Mutations in an antibody Fv against a NUDIX domain-containing protein

The target was a NUDIX domain-containing protein from an Omnitrophica bacterium: MFEREFSSGGIVIRRSGEGIYVLLIKDGYGHWTWPKGHLDKNETPQEAAAREIKEEAGIADLDLLAKVGQTQYFYRLNGALRFKTVHLYLFETREVALKIQKSEIDSGEWLSPRDALERIEYRGSGKLLKKAIDKFSVIKKVL

The starting Fv, with its heavy chain (HC) and light chain (LC) each numbered sequentially: VH: QVQLVQSGAEVKKPGASVKVSCKAFGYTFTDSNIHWVRQAPGQGLEWVGWINPDNGKTNYAQKFQGRVTMTRDTSISTAYMELSRLRSDDTAVYYCARRYKRPSRRPIWGQGTMVTVSS VL: DIQMTQSPSSVSASVGDRVTIACRASESDQFQVNWYQQRPGKAPQLLIYAASFLQSGVPSRFSGSGSGTDFTLTINSLQPEDFATYYCQQDSILTWTFGGGTKLEIK

Here is the predicted structure of the unmutated complex.
């Protein structure tokens, strides 16, 4: 028997003269990942992703480009087994300055695609990050 | 209040062109793509394409390539769709719709413009 | 391009019935799916966005579900005003694709 849990997160990309940069944050467990958090009541997964990016990294001007996918995993909390689903979206921003929510987030950084792929830590995250970067390239070619 | 207001009904002969307008109110016009969708009498909804009002780029459904031109005038927050070399099967209601690019992706539709093509 | 296959093309039902309309996308759910109601002579009206979220003012007898490639619209306890044509739509930044429509008729 297990409880189900839902969160949403976003991969945020900005353009700069020579290339693109991806936002990663170092979470409260000391691991590099994208911003994410639980859904609020009556909140769509896209809205939750955008709200969490604003709260954790201070980026509010967000264009939603695509759904990237999801990750799923089991973990234990207080002896109970939980099955967590994290929805993942791709956003673009024109903002550069970060305002990190220090109560929950250790630090944040804009990284090249290569550096972001090397630094991201949770299982399965590299594959989804690569997919998001590829989707960004395709979408911006059309737009 | 966000709304899209379209130009009035048109009657055209085969071979002519028609240009339908779509004026935006209540939001920053350049923040959202404007889609065009048509519906022939008794038929389903058919996507024609979109225009990005910020940069003027367009994306047309294959069926309309070569006959449709979408433009905009940002000074009056208005998008246009022009369809050339009209045929009787172009008779339809033509809708514009805004696709909001913020996380809440709820489109807003114009009231529709009836275009009748008859000889 | 993503194809949206909607079924059935028409359905006859009575007031008080429960009706389910299906929509299948040709690719996995990388896009948002919306549902529209269209009454004769009127523009389409948004009912459901993001597969399962009710638009403001839509009665709770309407519900949407689905993920991946399979999506459904359910109407519980049909009312006289629900007899209309219904369309699913994939909504993406690149394109829009509509299902072929389902005409819901009074039996």
């Amino acid at each position: 028997m297990f409880e189900r849990e839902f969160s949403s997160g976003g991969i945020v990309i900005r353009r700069s003269g020579e290339g693109i940069y991806v936002l990663l944050i170092k979470d409260g467990y000391g691991h590099w990942t994208w911003p994410k958090g639980h859904l609020d009541k009556n909140e769509t997964p896209q809205e939750a992703a955008a709200r969490e990016i604003k709260e954790e990294a201070g980026i509010a001007d967000l264009d939603l480009l695509a759904k990237v996918g999801q990750t799923q995993y089991f973990y234990r909390l207080n002896g109970a087994l939980r099955f967590k689903t994290v929805h993942l979206y791709l956003f673009e921003t024109r903002e550069v300055a970060l305002k990190i929510q220090k109560s929950e987030i250790d630090s944040g950084e804009w990284l090249s695609p290569r550096d972001a792929l090397e630094r991201i830590e949770y299982r399965g995250s590299g594959k989804l990050l690569k997919k998001a970067i590829d989707k960004f390239s395709v979408i911006k070619k059309v737009l | 209040q966000v709304q899209l207001v379209q130009s009035g009904a048109e009657v055209k002969k085969p071979g002519a062109s028609v240009k339908v307008s779509c004026k935006a109110f209540g939001y920053t016009f350049t923040d959202s793509n404007i889609h065009w969708v048509r519906q022939a009498p008794g038929q389903g909804l058919e996507w024609v394409g979109w225009i990005n009002p910020d940069n003027g780029k367009t994306n047309y459904a294959q069926k309309f390539q070569g006959r449709v031109t979408m433009t905009r005038d940002t000074s009056i927050s208005t998008a246009y769709m022009e369809l050339s070399r009209l045929r009787s099967d172009d008779t339809a209601v033509y809708y514009c719709a805004r696709r909001y690019k913020r996380p809440s992706r709820r489109p807003i539709w114009g009231q529709g413009t009836m275009v009748t093509v008859s000889s | 391009d993503i194809q949206m296959t909607q079924s059935p093309s028409s359905v006859s039902a009575s007031v008080g019935d429960r009706v389910t309309i299906a929509c299948r996308a040709s690719e996995s759910d990388q896009f948002q799916v919306n549902w529209y109601q269209q009454r004769p002579g009127k523009a389409p009206q948004l009912l459901i966005y993001a597969a399962s979220f009710l638009q403001s003012g839509v009665p709770s007898r309407f519900s949407g579900s689905g993920s991946g490639t399979d999506f459904t619209l359910t109407i519980n306890s049909l009312q006289p005003e629900d007899f209309a044509t219904y369309y699913c739509q994939q909504d993406s930044i690149l394109t829009w694709t509509f299902g072929g429509g389902t005409k819901l008729e009074i039996k």

All structures and binding changes described here were predicted by computation, and none was observed experimentally.

1. With HC K101H, predicted affinity was far lower than that of the incumbent, the best design so far and at this point the starting Fv. HC Lys101, in CDR-H3, had formed a salt bridge with target Asp63 and a backbone-to-backbone hydrogen bond with target Leu64, both on a strand. The histidine design could not be placed reliably on the target. Being shorter and mostly uncharged, histidine was probably a poor partner for the aspartate.

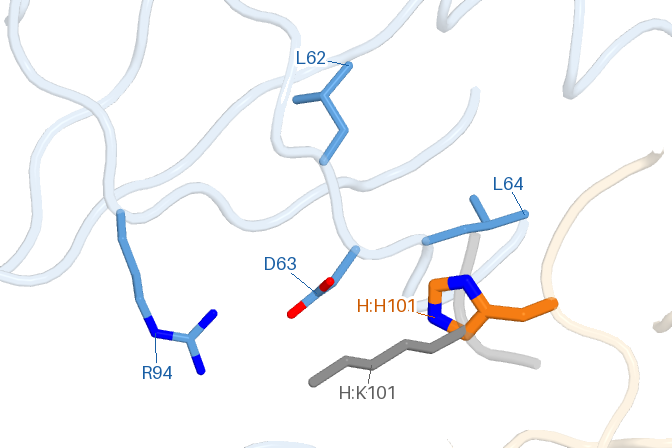
HC K101H laid onto the earlier pose, with the old side chain in gray, the new one in orange and target Leu62, Asp63, Leu64 and Arg94 in blue. The close-ups each come from a single predicted structure, whose polar contacts are dashed; a bond that most other predictions lack is treated as absent in the text.

2. LC F53T was flagged for a large predicted loss of affinity. LC Phe53, in CDR-L2, had rested against target Glu43, Thr44 and Pro45, just ahead of a helix. No dependable binding mode emerged with threonine, whose small side chain presumably could not cover the surface that the ring had.

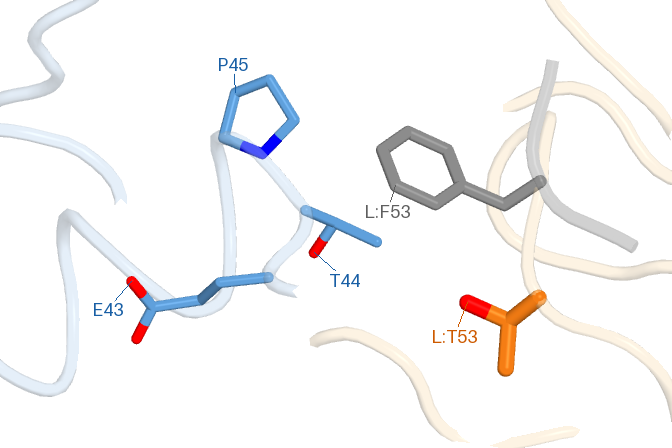
LC F53T beside target Glu43, Thr44 and Pro45.

3. The binder bearing LC F31E was predicted to outperform the incumbent, and took its place. LC Phe31, in CDR-L1, had made no consistent contact with the target. The glutamate packed against target Ala66 and hydrogen-bonded through its own backbone to target Gln46. Its charge may also have suited nearby target Lys67, although no salt bridge appeared.

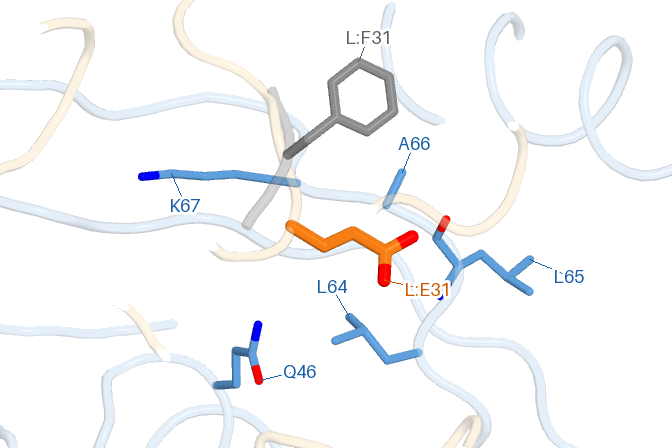
LC F31E with target Gln46, Ala66 and Lys67.

4. For LC D29Q, computed affinity was lower than the new incumbent's. LC Asp29, also in CDR-L1, had only grazed target Lys67, Lys131 and Lys135. Glutamine found no lasting contact, and the backbone of HC Ser104 lost a hydrogen bond to target Gln46. Opposite charges attract without close packing, so a neutral amide plausibly gave up a useful pull toward these lysines.

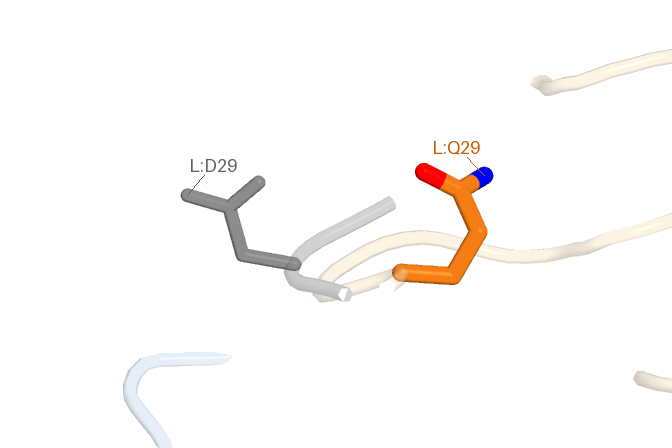
LC D29Q, with the old binder laid onto the new pose and no target residue near enough to draw.

5. The prediction for LC L94D pointed to a large loss of affinity. LC Leu94, in CDR-L3, had packed against Val142 in the target's last helix, whereas the aspartate design had no convincing pose. A carboxylate is costly to pull out of water, and a valine neighbor would likely offer nothing in return.

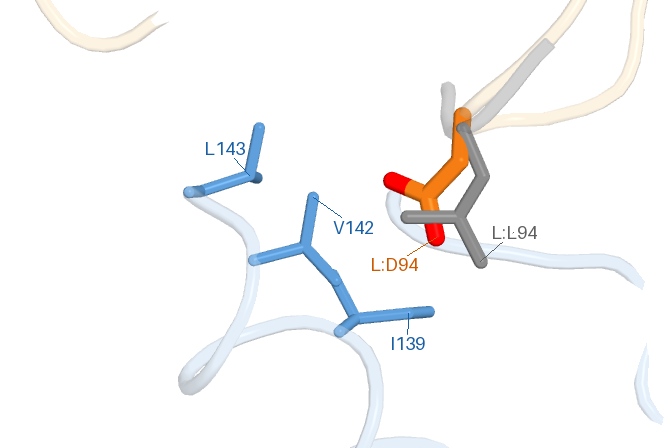
LC L94D laid onto the earlier pose, near target Ile139, Val142 and Leu143.

6. The design carrying LC E31K was predicted to fall far short of the incumbent. LC Glu31 had contacted target Ala66 and Gln46, but with lysine the complex was too uncertain to interpret. One reasonable inference was that reversing the charge brought repulsion from target Lys67.

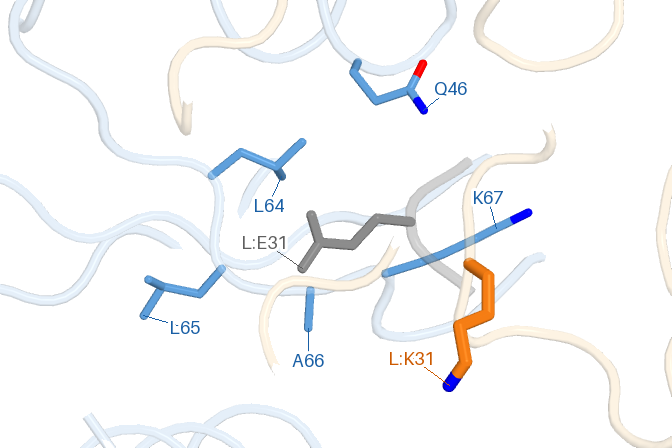
LC E31K with target Gln46, Ala66 and Lys67.

7. HC K101Y gave a modelled affinity far below the incumbent's. Here HC Lys101 had packed against target Asp63, without a salt bridge, and kept its backbone bond to target Leu64. The tyrosine design settled into no reliable arrangement. A rigid, neutral ring may have fitted beside the acidic residue less well than a flexible, positive chain.

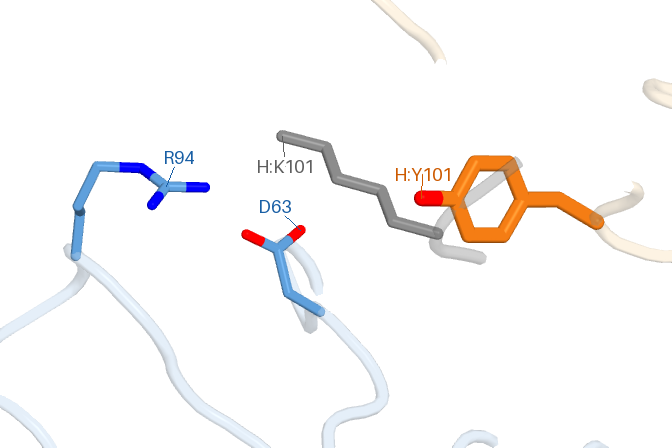
HC K101Y laid onto the earlier pose, near target Asp63 and Arg94.

8. HC K57I drew a flag for a large drop in predicted affinity. HC Lys57, in CDR-H2, had lain against Leu143, the target's last residue, and hydrogen-bonded to its backbone. With isoleucine, the binder's position was uncertain. Isoleucine can pack against leucine, but its side chain cannot donate a hydrogen bond, which may have been the problem.

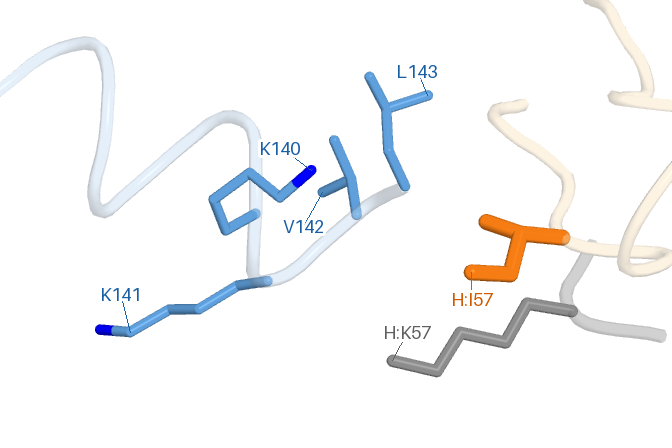
HC K57I beside target Lys140, Lys141, Val142 and Leu143.

9. The binder with HC K57Y was expected to underperform the incumbent by a wide margin. It too gave no trustworthy pose in place of the lysine's packing and hydrogen bond at target Leu143. Tyrosine can donate a hydrogen bond, so the two substitutions together suggested that the end of the target chain also favored lysine's charge or flexibility.

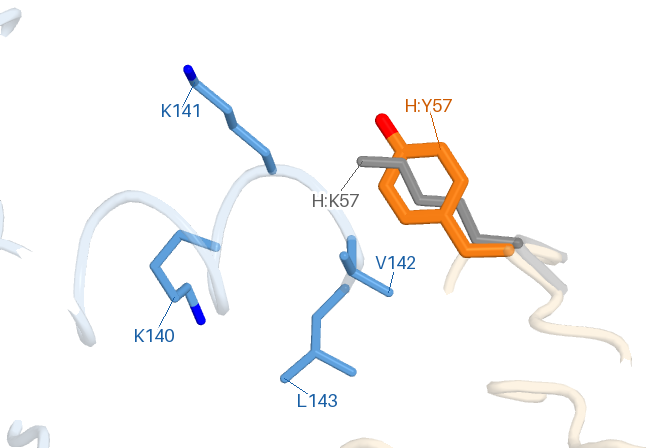
HC K57Y laid onto the earlier pose, beside target Lys140 through Leu143.

10. With HC R105T, predicted affinity was higher, and this design, which retained LC F31E, became the incumbent. Neither arginine nor threonine at this CDR-H3 position touched the target consistently. Elsewhere, LC Glu31 gained packing against target Leu64, while LC Ile93 lost it against target Ile139. These contacts did not explain the gain, though an indirect effect on the loop's shape was possible.

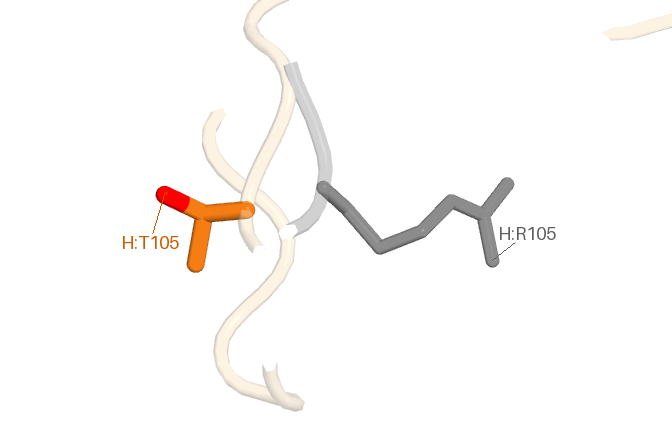
HC R105T, with no target residue near enough to draw.

11. LC E31Y was flagged for a steep loss of computed affinity. The glutamate had packed against target Leu64 and Ala66 and made its backbone bond to target Gln46, whereas tyrosine merely brushed target Lys67. Among other shifts, HC Arg102 lost its hydrogen bond to the backbone of target Leu62. Glutamate had now ranked above phenylalanine, lysine and tyrosine, consistent with a preference for negative charge here.

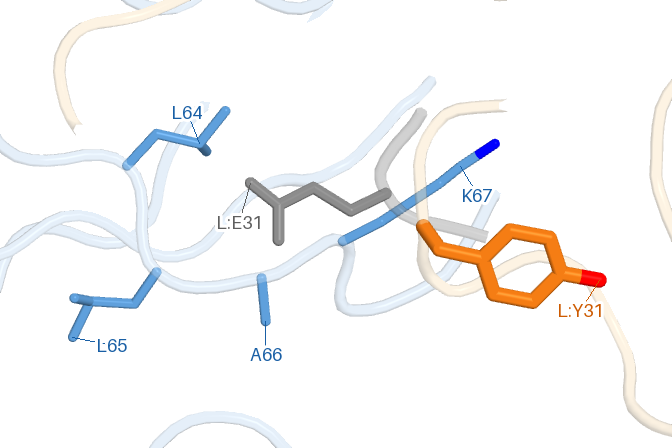
LC E31Y alongside target Leu64, Leu65, Ala66 and Lys67.

12. The binder bearing LC L94K was predicted to underperform the incumbent. Leucine had packed against target Ile139 and Val142, and lysine kept only the valine. Some contacts formed elsewhere, but HC Asn55 and HC Ser104 lost their hydrogen bonds to target Leu143 and Thr44, respectively. With either charge disfavored, this position appeared to need a hydrophobic side chain, which lysine's carbon stem could partly imitate.

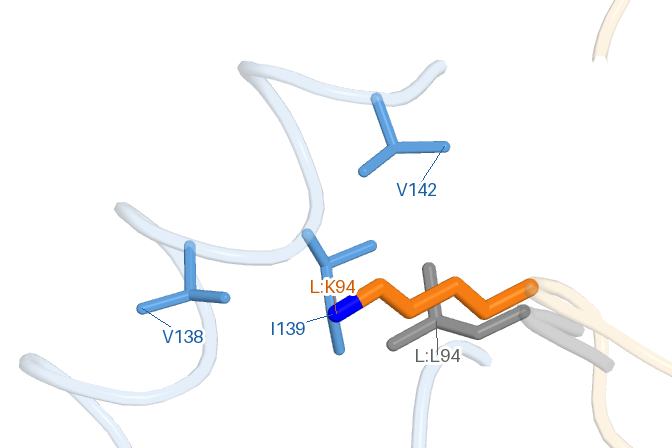
LC L94K near target Val138, Ile139 and Val142.

13. For HC K101F, expected affinity was far lower than the incumbent's. Phenylalanine preserved the backbone bond to target Leu64 and removed a positive charge close to target Arg94. However, it lost lysine's packing and salt bridge with target Asp63, and LC Gln32 lost its hydrogen bond to target Gln46. As with histidine and tyrosine, a ring seemed unable to replace lysine against the aspartate.

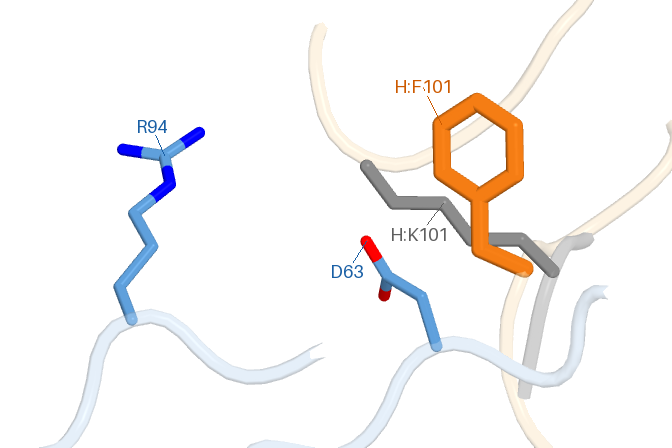
HC K101F with target Asp63 and Arg94.

14. The prediction for LC D29Y signalled a large loss of affinity. In this incumbent, LC Asp29 had formed a salt bridge with target Lys131. Tyrosine hydrogen-bonded to that lysine and packed against it and target Lys67. Meanwhile, LC Glu31 traded its contacts with target Gln46 and Leu64 for a salt bridge to target Lys67 and a hydrogen bond to target His87. The new contacts apparently did not compensate and, as with glutamine, the missing negative charge was a likely cause.

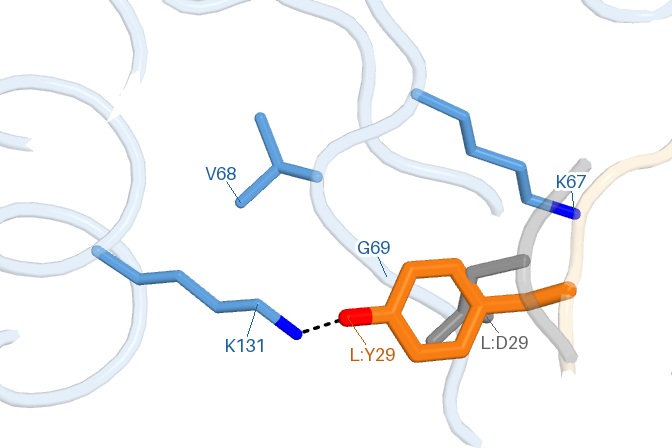
LC D29Y near target Lys67, Val68, Gly69 and Lys131.

15. The design carrying HC W50V was predicted to outperform the incumbent and replaced it, keeping LC F31E and HC R105T. HC Trp50, in CDR-H2, had packed against target Val142 and Leu143, while valine touched only Leu143. HC Asn52 now packed against that leucine and hydrogen-bonded to its backbone, and HC Lys57 bonded to the backbone of target Lys140. The smaller residue may have let the target's tail settle closer to the loop. The gain came even though HC Lys101 lost its salt bridge to target Asp63 and LC Ile93 its packing against target Leu143.

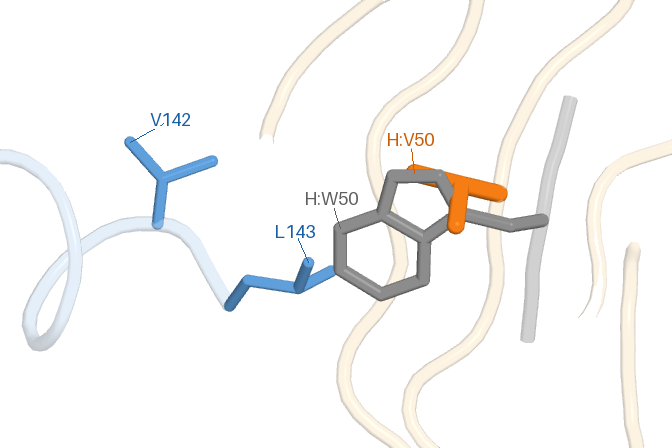
HC W50V beside target Val142 and Leu143.

16. With HC S104K, modelled affinity was lower than the incumbent's. HC Ser104, in CDR-H3, had hydrogen-bonded to target Thr44 and packed against it and target Glu47, at the start of a helix. Lysine gained a salt bridge with the glutamate but lost the threonine. HC Arg102 also lost packing against target Asp61, as did HC Pro103 against target Leu64 and Phe91, suggesting that the longer side chain displaced its neighbors.

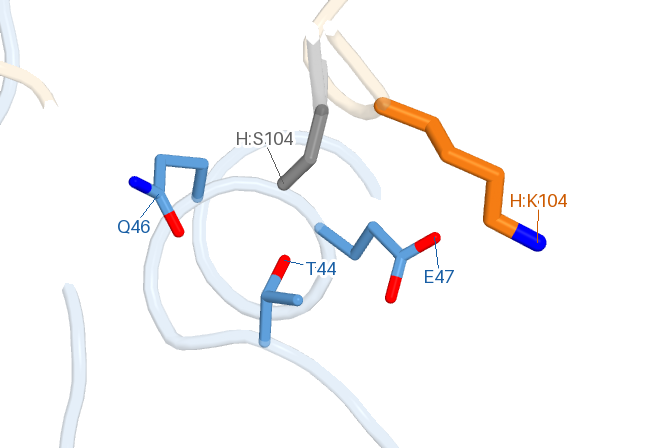
HC S104K with target Thr44, Gln46 and Glu47.

17. HC S104Y was flagged for a predicted loss of affinity. Tyrosine lay against target Glu47 but gave up serine's contacts with target Thr44. Again HC Arg102 lost packing against target Asp61, and HC Pro103 exchanged target Leu64 for Ala50. Similar shifts from two chemically different residues pointed to size as the shared difficulty.

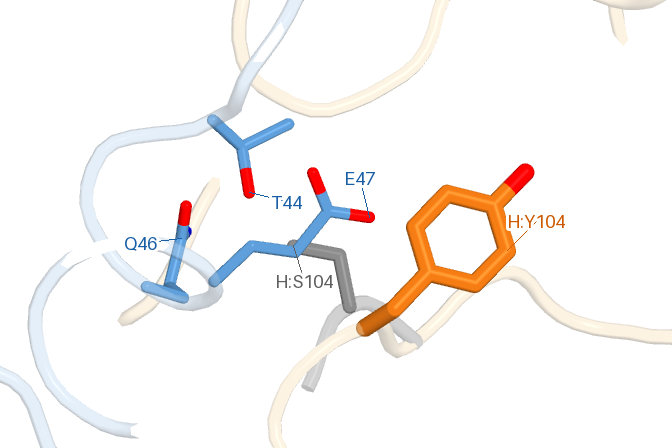
HC S104Y with target Thr44, Gln46 and Glu47.

The best design overall was design 15, which combined LC F31E, HC R105T and HC W50V. Its predicted binding was far better than that of the starting Fv, and its interface was modelled with confidence.

Its sequence was: VH: QVQLVQSGAEVKKPGASVKVSCKAFGYTFTDSNIHWVRQAPGQGLEWVGVINPDNGKTNYAQKFQGRVTMTRDTSISTAYMELSRLRSDDTAVYYCARRYKRPSTRPIWGQGTMVTVSS VL: DIQMTQSPSSVSASVGDRVTIACRASESDQEQVNWYQQRPGKAPQLLIYAASFLQSGVPSRFSGSGSGTDFTLTINSLQPEDFATYYCQQDSILTWTFGGGTKLEIK

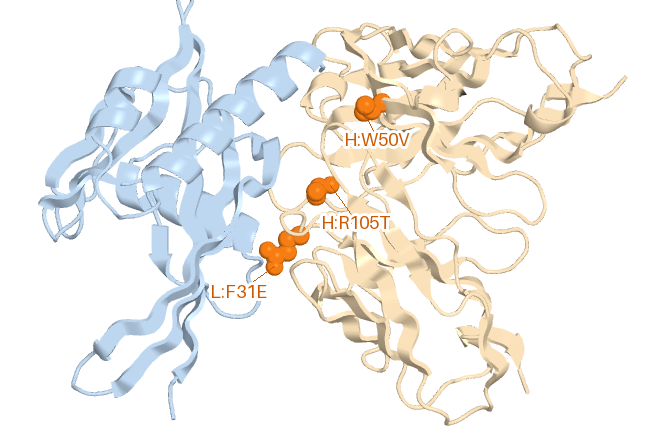
The whole final complex, with the target in pale blue, the binder in pale orange and the side chains that differ from the start as orange spheres.

Taken together, the predictions favored a binder that matched the target's charge patch by patch. Around target Asp61 and Asp63, they favored long, positive side chains: HC Lys101, where every ring tried fared far worse, and HC Arg102, which formed a salt bridge but was never mutated. Near target Lys67 and Lys131, they favored acidic LC Asp29 and Glu31, although the latter was not among the final design's direct contacts.

At the target's tail, from Ile139 to Leu143, they favored hydrophobic LC Leu94, with LC Ile93 packing alongside, and valine over bulky tryptophan at HC position 50. Hydrogen bonds to the tail's backbone came from HC Asn52, Asn55 and Lys57. Around target Thr44, they favored an aromatic ring at LC position 53 and a small, hydrogen-bonding serine at HC position 104, next to the packing of HC Pro103.

The predictions argued against replacing HC Lys57 or Lys101 with bulky neutral residues, removing the CDR-L1 acids, putting a charge at LC position 94, shrinking LC Phe53 or enlarging HC Ser104, even where a mutation offered a new contact of its own.